Q: The target is a bacterial HAD family hydrolase: MNIFFDVDQTLVHIDQHTNALRPGAREAMQRLKAAGHRVYVWSAAGLAHVERVVHLHGLSEWVDGMFDKDPRVEPRPDFIIDDDWFLVEKYGGHCVRQYRSVDPEDRELEAALQRLAELGHL

The starting binder is a nanobody: EVQLVESGGGLVQPGGSLTLSCAASGSISSFEYMAWYRQAPGKKRELVAGISNSGKTGYMDSVKGRFTISRDNAKNSVYLQMNSLRAEDTAVYYCAAIRFVDYLKYYYWGQGTLVTVSS

Structure prediction before any mutation:
């Protein structure tokens, strides 16, 4: 499947002093790749922002493509992981809570993978 | 448990306008999202528009530019202004409230209001 991750408040928390990867983000991408999925990252903030975040956090090895958020993107999303409920409802996927501060106890990305396992994709 | 009651449906000519209302039995500010769905005969229920508790809106492409979702927290109500109506907009329209509890999403539905677009 083509699995798309949003950046801001999904994979990372960013403010003036912080650019922090959400707990389990790397492990989630690794597990999806190991299961034979394609992993993509996209953002309404644009491709340059995606590239900076992916590079900063060392995620490039597990990312098959990076995009600006565009409804005409190719490949098309099969499953999105995003904090925006409307987009998740539109494309299909799992809606995570917004990652608004560094929280080592956050389990939202683990829950997204659990949902994929329940659907038979892991 | 919240109860949602839709109103404002009816018969309208193509190009006409209707305003749908959804009244909630409790505070709508406690729901992360409010939404309108519709179901045409023989079709699956489909999303039309959504609005977050912060007021961020989203629309399916088929209605964007013609429909406007809004909310009034003081009246515990959500509205769908429908303009430039077309025959394909004929459906039962459902109000929905979406609440997140931990990692689960809970959907609460109204009983629906019929909109018929016909000359």
């Amino acid at each position: 499947m083509n699995i798309f991750f949003d950046v801001d408040q999904t994979l990372v928390h960013i403010d003036q002093h912080t650019n922090a990867l959400r707990p389990g983000a790397r492990e989630a991408m690794q597990r999806l790749k190991a299961a034979g999925h394609r992993v993509y990252v996209w953002s309404a903030a644009g491709l340059a922002h995606v590239e900076r975040v992916v590079h900063l956090h060392g995620l490039s090895e597990w990312v098959d493509g990076m995009f600006d958020k565009d409804p005409r993107v190719e490949p098309r999303p099969d499953f999105i992981i995003d904090d925006d409920w409307f987009l998740v409802e539109k494309y299909g996927g799992h809606c995570v809570r917004q990652y608004r501060s560094v929280d080592p106890e956050d389990r939202e990305l683990e829950a997204a993978l659990q949902r994929l396992a329940e659907l038979g994709h892991l | 448990e919240v109860q949602l009651v839709e109103s404002g449906g009816g018969l309208v000519q193509p190009g006409g306008s209707l305003t749908l209302s959804c009244a909630a039995s409790g505070s709508i500010s406690s729901f992360e999202y409010m939404a309108w769905y519709r179901q045409a005969p023989g079709k699956k229920r489909e999303l039309v528009a959504g609005i977050s508790n912060s007021g961020k809106t989203g629309y399916m492409d088929s209605v964007k530019g013609r429909f406007t979702i809004s909310r009034d927290n003081a009246k515990n109500s959500v509205y769908l202004q429908m303009n430039s109506l077309r025959a394909e907009d004929t459906a039962v329209y459902y109000c929905a409230a979406i609440r997140f509890v931990d990692y689960l999403k809970y959907y609460y539905w109204g009983q629906g209001t019929l909109v018929t677009v016909s000359s």

Where do they meet?

A: Structures and binding outcomes here are all predictions, with no affinity measurements behind them. Numbering runs sequentially along each chain, not by an antibody scheme. The site spans the target's helical Trp85, Phe86, Glu89 and Lys90, strand residues His94 and Cys95, loop residues Asp84, Val96 and Arg97, and a helical patch at Arg107, Glu108 and Ala111.

Q: Binder Lys56 forms a salt bridge with target Asp84, Phe100 rests against Trp85 and Cys95, and Lys105 grazes Trp85, Val88 and Cys95. Do K56D, F100L and K105Y together improve recognition?

A: No, predicted recognition worsens. Tyr105 meets target Trp85 and Cys95, and Leu100 meets Arg97, but the salt bridge goes, as does binder Asp102's backbone hydrogen bond to Arg97. Those losses may outweigh the gains.

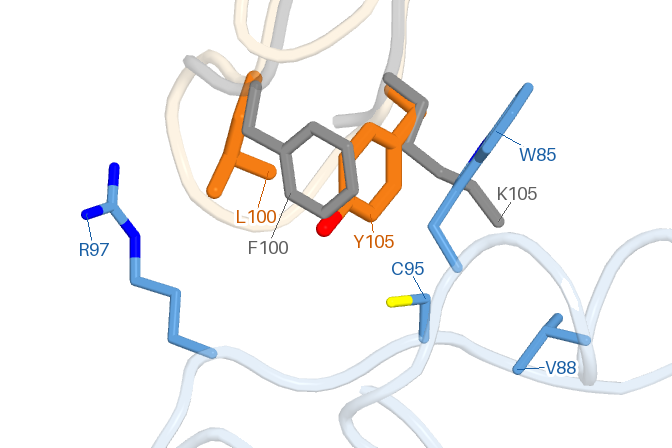
K105Y and F100L by target Trp85, Val88, Cys95 and Arg97, with old side chains gray, new ones orange and the target blue. Dashes in these pictures mark polar contacts in a single prediction; the text goes by what most predictions agree on, which may be fewer bonds.

Q: Tyr103 in CDR3 lies against target Arg107, Glu108 and Ala111. Does Y103F strengthen binding?

A: No, predicted binding gets much weaker, and the mutant cannot be placed reliably. Only a hydroxyl is removed, so this charged patch may prefer a ring with a polar tip.

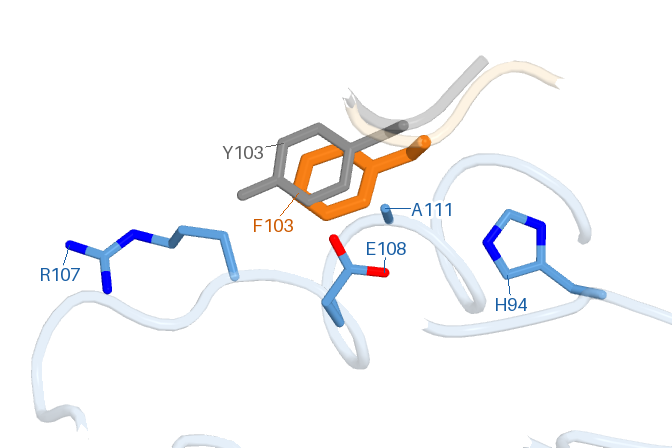
Y103F overlaid on the parent's pose, by target Arg107, Glu108 and Ala111.

Q: Tyr33 in CDR1 and Ile98 in CDR3 touch target Trp85, while binder Lys56 pairs with Asp84. Briefly: Y33W, K56Y and I98F, and binding?

A: They improve predicted binding, and this mutant becomes the parent. Trp33 spans target Trp85 and Phe86, Phe98 keeps Trp85, and Tyr56 has no stable partner. Broader aromatic packing probably compensates for losing the salt bridges to target Asp84 and Lys90.

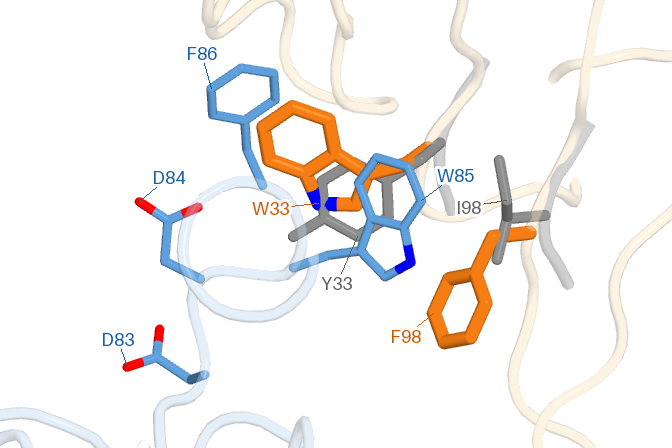
Y33W and I98F by target Asp84, Trp85 and Phe86.

Q: Binder Ala35 touches target Trp85, Phe100 covers Cys95 through Arg97, and Lys105 brushes His94 and Cys95. Does the A35W, F100W, K105L mutant gain or lose affinity?

A: It loses much of its predicted affinity, with no dependable pose. Tryptophan may overfill alanine's space, but no single mutation can be blamed.

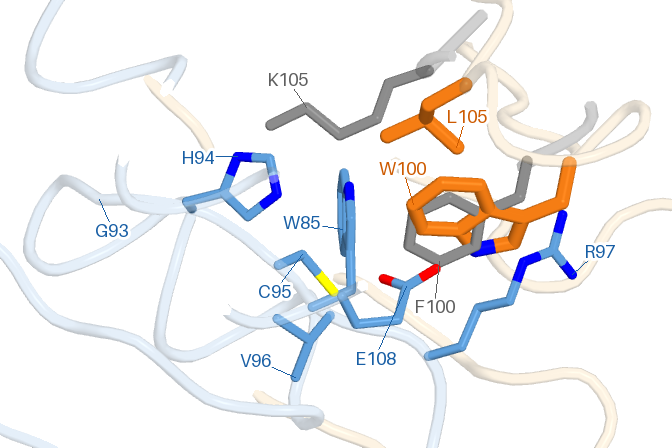
F100W and K105L overlaid on the parent's pose, by target Trp85 and His94 through Arg97.

Q: Binder Ala35 contacts target Trp85, Gly58 grazes Phe86, and Tyr107 packs against and hydrogen-bonds to Trp85 and Glu89. True or false: A35S, G58H and Y107G weaken binding.

A: True, predicted binding becomes far weaker, and the placement is uncertain. Losing tyrosine's ring and hydroxyl is a plausible cause, though not isolated here.

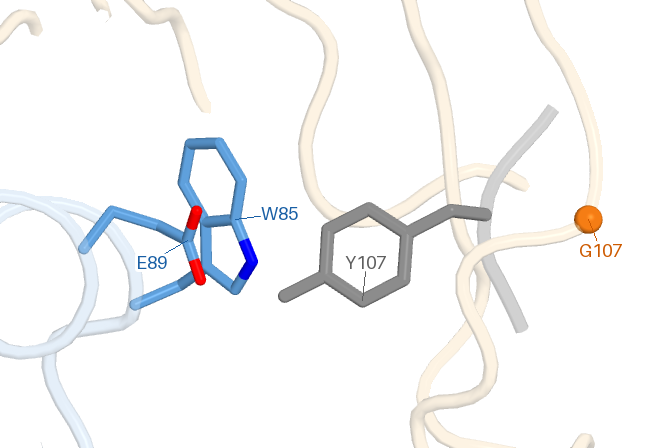
Y107G overlaid on the parent's pose, by target Trp85 and Glu89.

Q: Phe100 in CDR3 lies along target Cys95, Val96 and Arg97. Does F100Y improve recognition?

A: No, predicted recognition worsens. Tyr100 hydrogen-bonds to the Cys95 backbone but packs only against Arg97, so the bond apparently fails to repay the lost packing.

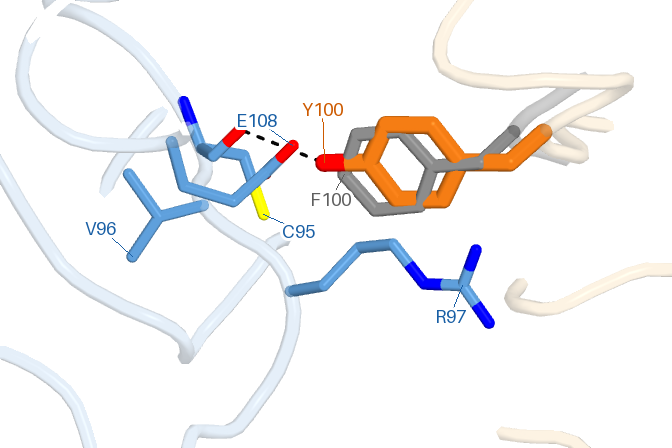
F100Y by target Cys95, Val96 and Arg97.

Q: Binder Trp33 covers target Trp85 and Phe86, Phe100 covers Cys95 through Arg97, and Asp102 makes a backbone hydrogen bond to Arg97. Do W33F, F100L and D102E strengthen binding?

A: No, modelled binding gets far weaker. No trustworthy pose emerges, so reduced packing from two smaller side chains is only a guess.

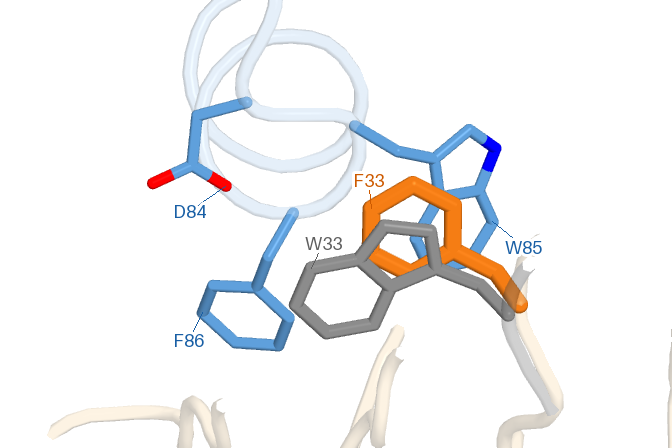
W33F overlaid on the parent's pose, by target Asp84, Trp85 and Phe86.

Q: W33Y alone restores the binder's original residue where tryptophan meets target Trp85 and Phe86. Its effect on binding?

A: It greatly impairs predicted binding and leaves the pose unresolved. Trp33 therefore matters in this parent, probably because its larger ring system reaches both target aromatics.

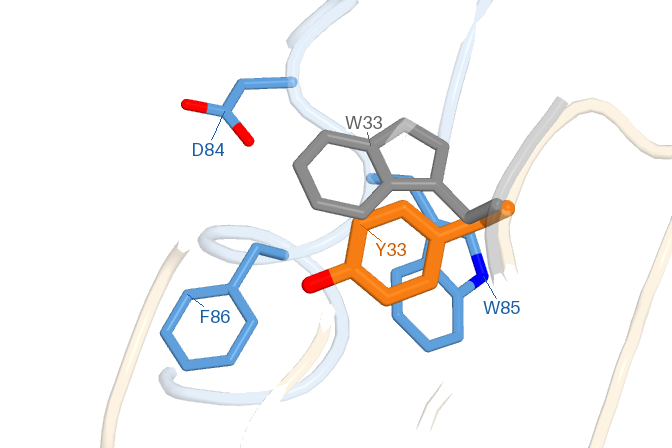
W33Y overlaid on the parent's pose, by target Asp84, Trp85 and Phe86.

Q: Gly58 in CDR2 hardly reaches target Phe86. Does the G58D mutant gain or lose affinity?

A: It gains predicted affinity and becomes the parent. Asp58 presses against Phe86, which may outweigh sitting near the like charge of target Asp84.

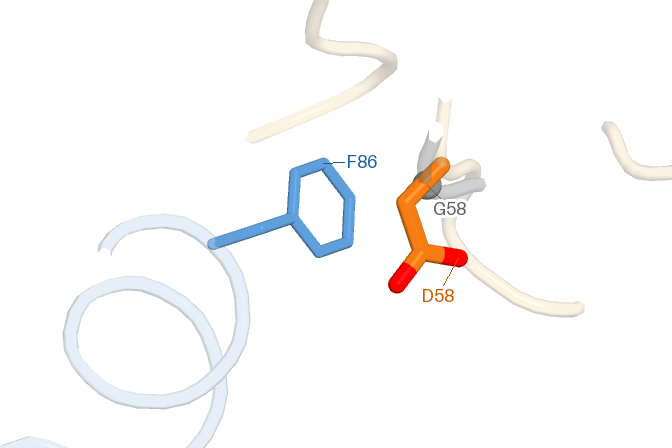
G58D by target Phe86.

Q: Binder Asp58 now touches target Phe86, while Tyr103 only skims Arg97 and Glu108, and Lys105 skims His94 and Cys95. True or false: D58Y, Y103D and K105W weaken binding.

A: True, it is expected to be far weaker, with no reliable placement. Added bulk, or an acid near target Glu108, could be responsible.

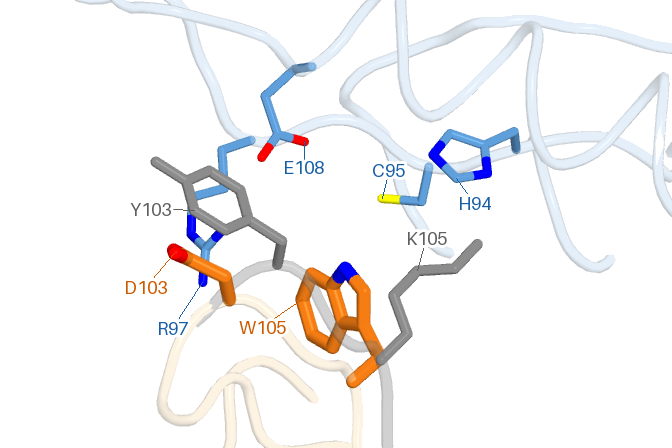
Y103D and K105W overlaid on the parent's pose, by target His94, Cys95, Arg97 and Glu108.

Q: Binder Phe98 leans on target Trp85. Does F98H improve recognition?

A: No, predicted recognition worsens sharply. His98 still meets Trp85, but the binder shifts, losing Tyr37's packing against Trp85, Phe100's against Val96 and Asp102's bond to Arg97. A smaller, polar ring may seat it poorly.

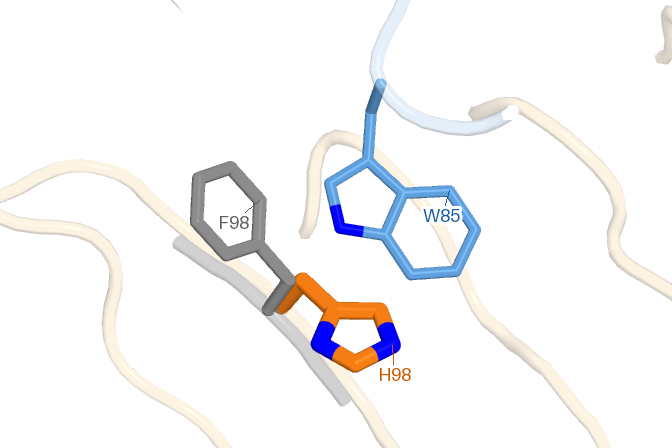
F98H by target Trp85.

Q: Binder Phe100 still covers target Cys95 through Arg97. Does F100R strengthen binding?

A: No, predicted binding stays about the same, so the parent stands. Arg100 and binder Lys105 both hydrogen-bond to the Cys95 backbone, but Arg100 lies against the similarly charged Arg97 and covers less of this stretch. The effects may cancel.

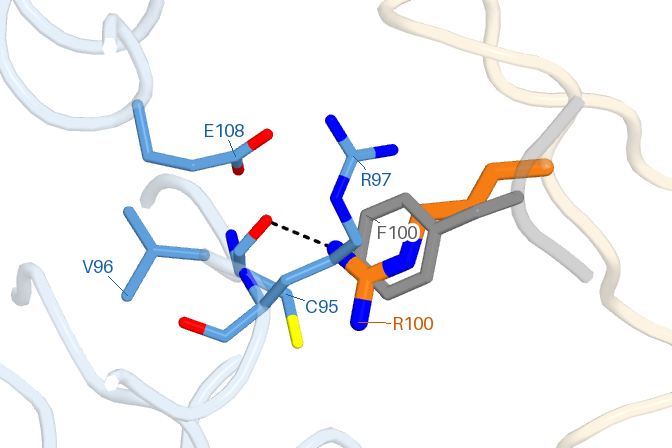
F100R by target Cys95, Val96 and Arg97.

Q: Tyr107 in CDR3 holds target Trp85 and Glu89 through packing and hydrogen bonds. Briefly: Y107N and binding?

A: It severely impairs predicted binding. Asn107 makes no lasting contact, and binder Leu47 loses Glu89. Asparagine can hydrogen-bond too, but is probably too short here.

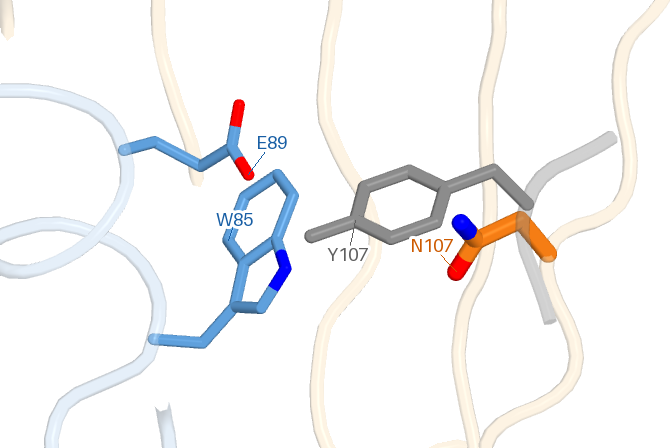
Y107N by target Trp85 and Glu89.

Q: Returning to binder Phe98 against target Trp85, does the F98Y mutant gain or lose affinity?

A: It loses predicted affinity heavily. Tyr98 still meets Trp85, and the contacts do not explain the drop. Burying a polar group might be costly, as with histidine.

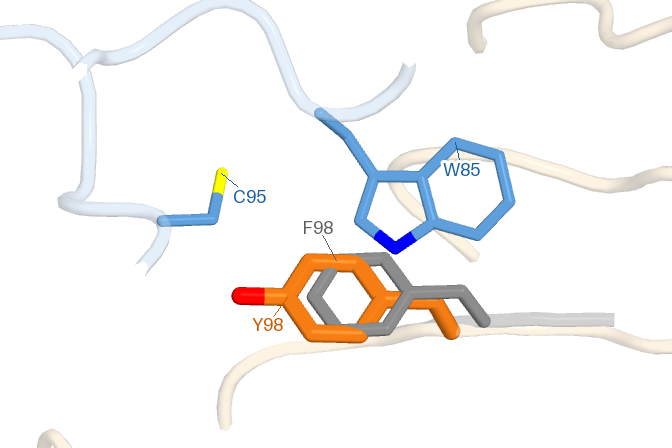
F98Y by target Trp85 and Cys95.

Q: Lys105 in CDR3 only brushes target His94 and Cys95. True or false: K105N weakens binding.

A: False, predicted binding becomes far stronger, making this the parent. Asn105 nestles against both residues and hydrogen-bonds to the Cys95 backbone, while binder Phe98 also gains Cys95. A short amide seems to fit this strand better than a long, charged chain.

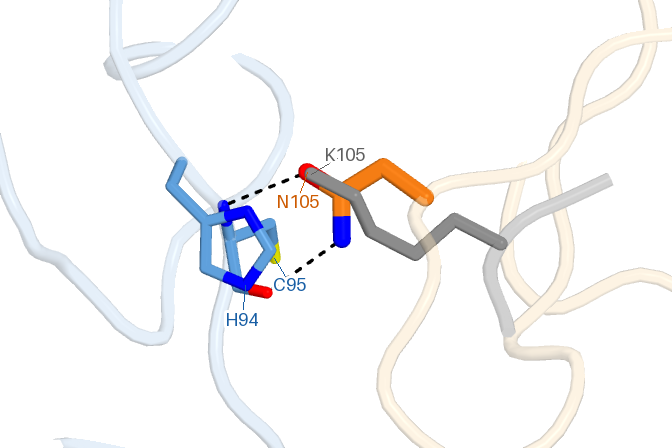
K105N by target His94 and Cys95.

Q: Binder Trp33 still spans target Trp85 and Phe86. Does W33F alone improve recognition?

A: No, predicted recognition worsens. Phe33 touches both, but binder Leu47 trades Phe86 for Trp85, and Met60 loses Phe86 and Lys90. The larger tryptophan may help keep those framework residues positioned.

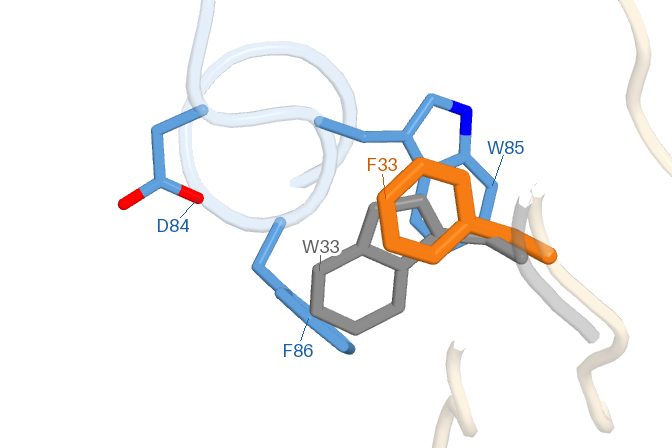
W33F by target Asp84, Trp85 and Phe86.

Q: Which design is best overall?

A: The one carrying Y33W, K56Y, G58D, I98F and K105N, which has a confidently modelled interface and is predicted to bind far better than the start: EVQLVESGGGLVQPGGSLTLSCAASGSISSFEWMAWYRQAPGKKRELVAGISNSGYTDYMDSVKGRFTISRDNAKNSVYLQMNSLRAEDTAVYYCAAFRFVDYLNYYYWGQGTLVTVSS

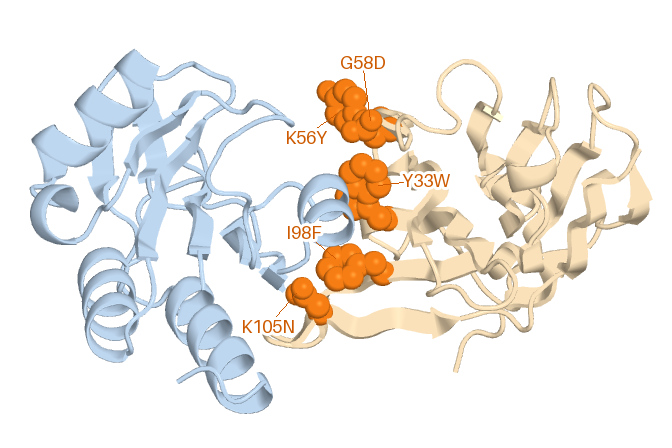
The final complex, target pale blue and binder pale orange, with side chains that differ from the start as orange spheres.

Q: What does this target want from a binder?

A: The predictions favor aromatic packing around target Trp85 and Phe86, with tryptophan at binder position 33, phenylalanine at 98, and a tyrosine at 107 that also bonds to Glu89. They prefer aspartate over glycine at 58, asparagine at 105 for the Cys95 backbone, and tyrosine at 103. Position 100 takes phenylalanine or arginine about equally. Framework Tyr37, Leu47 and Met60 add contacts but remain untested.

They disfavor smaller rings at 33, polar rings at 98, tyrosine at 100, removing the hydroxyl at 103 and shortening 107. Evidence against bulk at 35 is weaker, since it comes only from a combined mutant.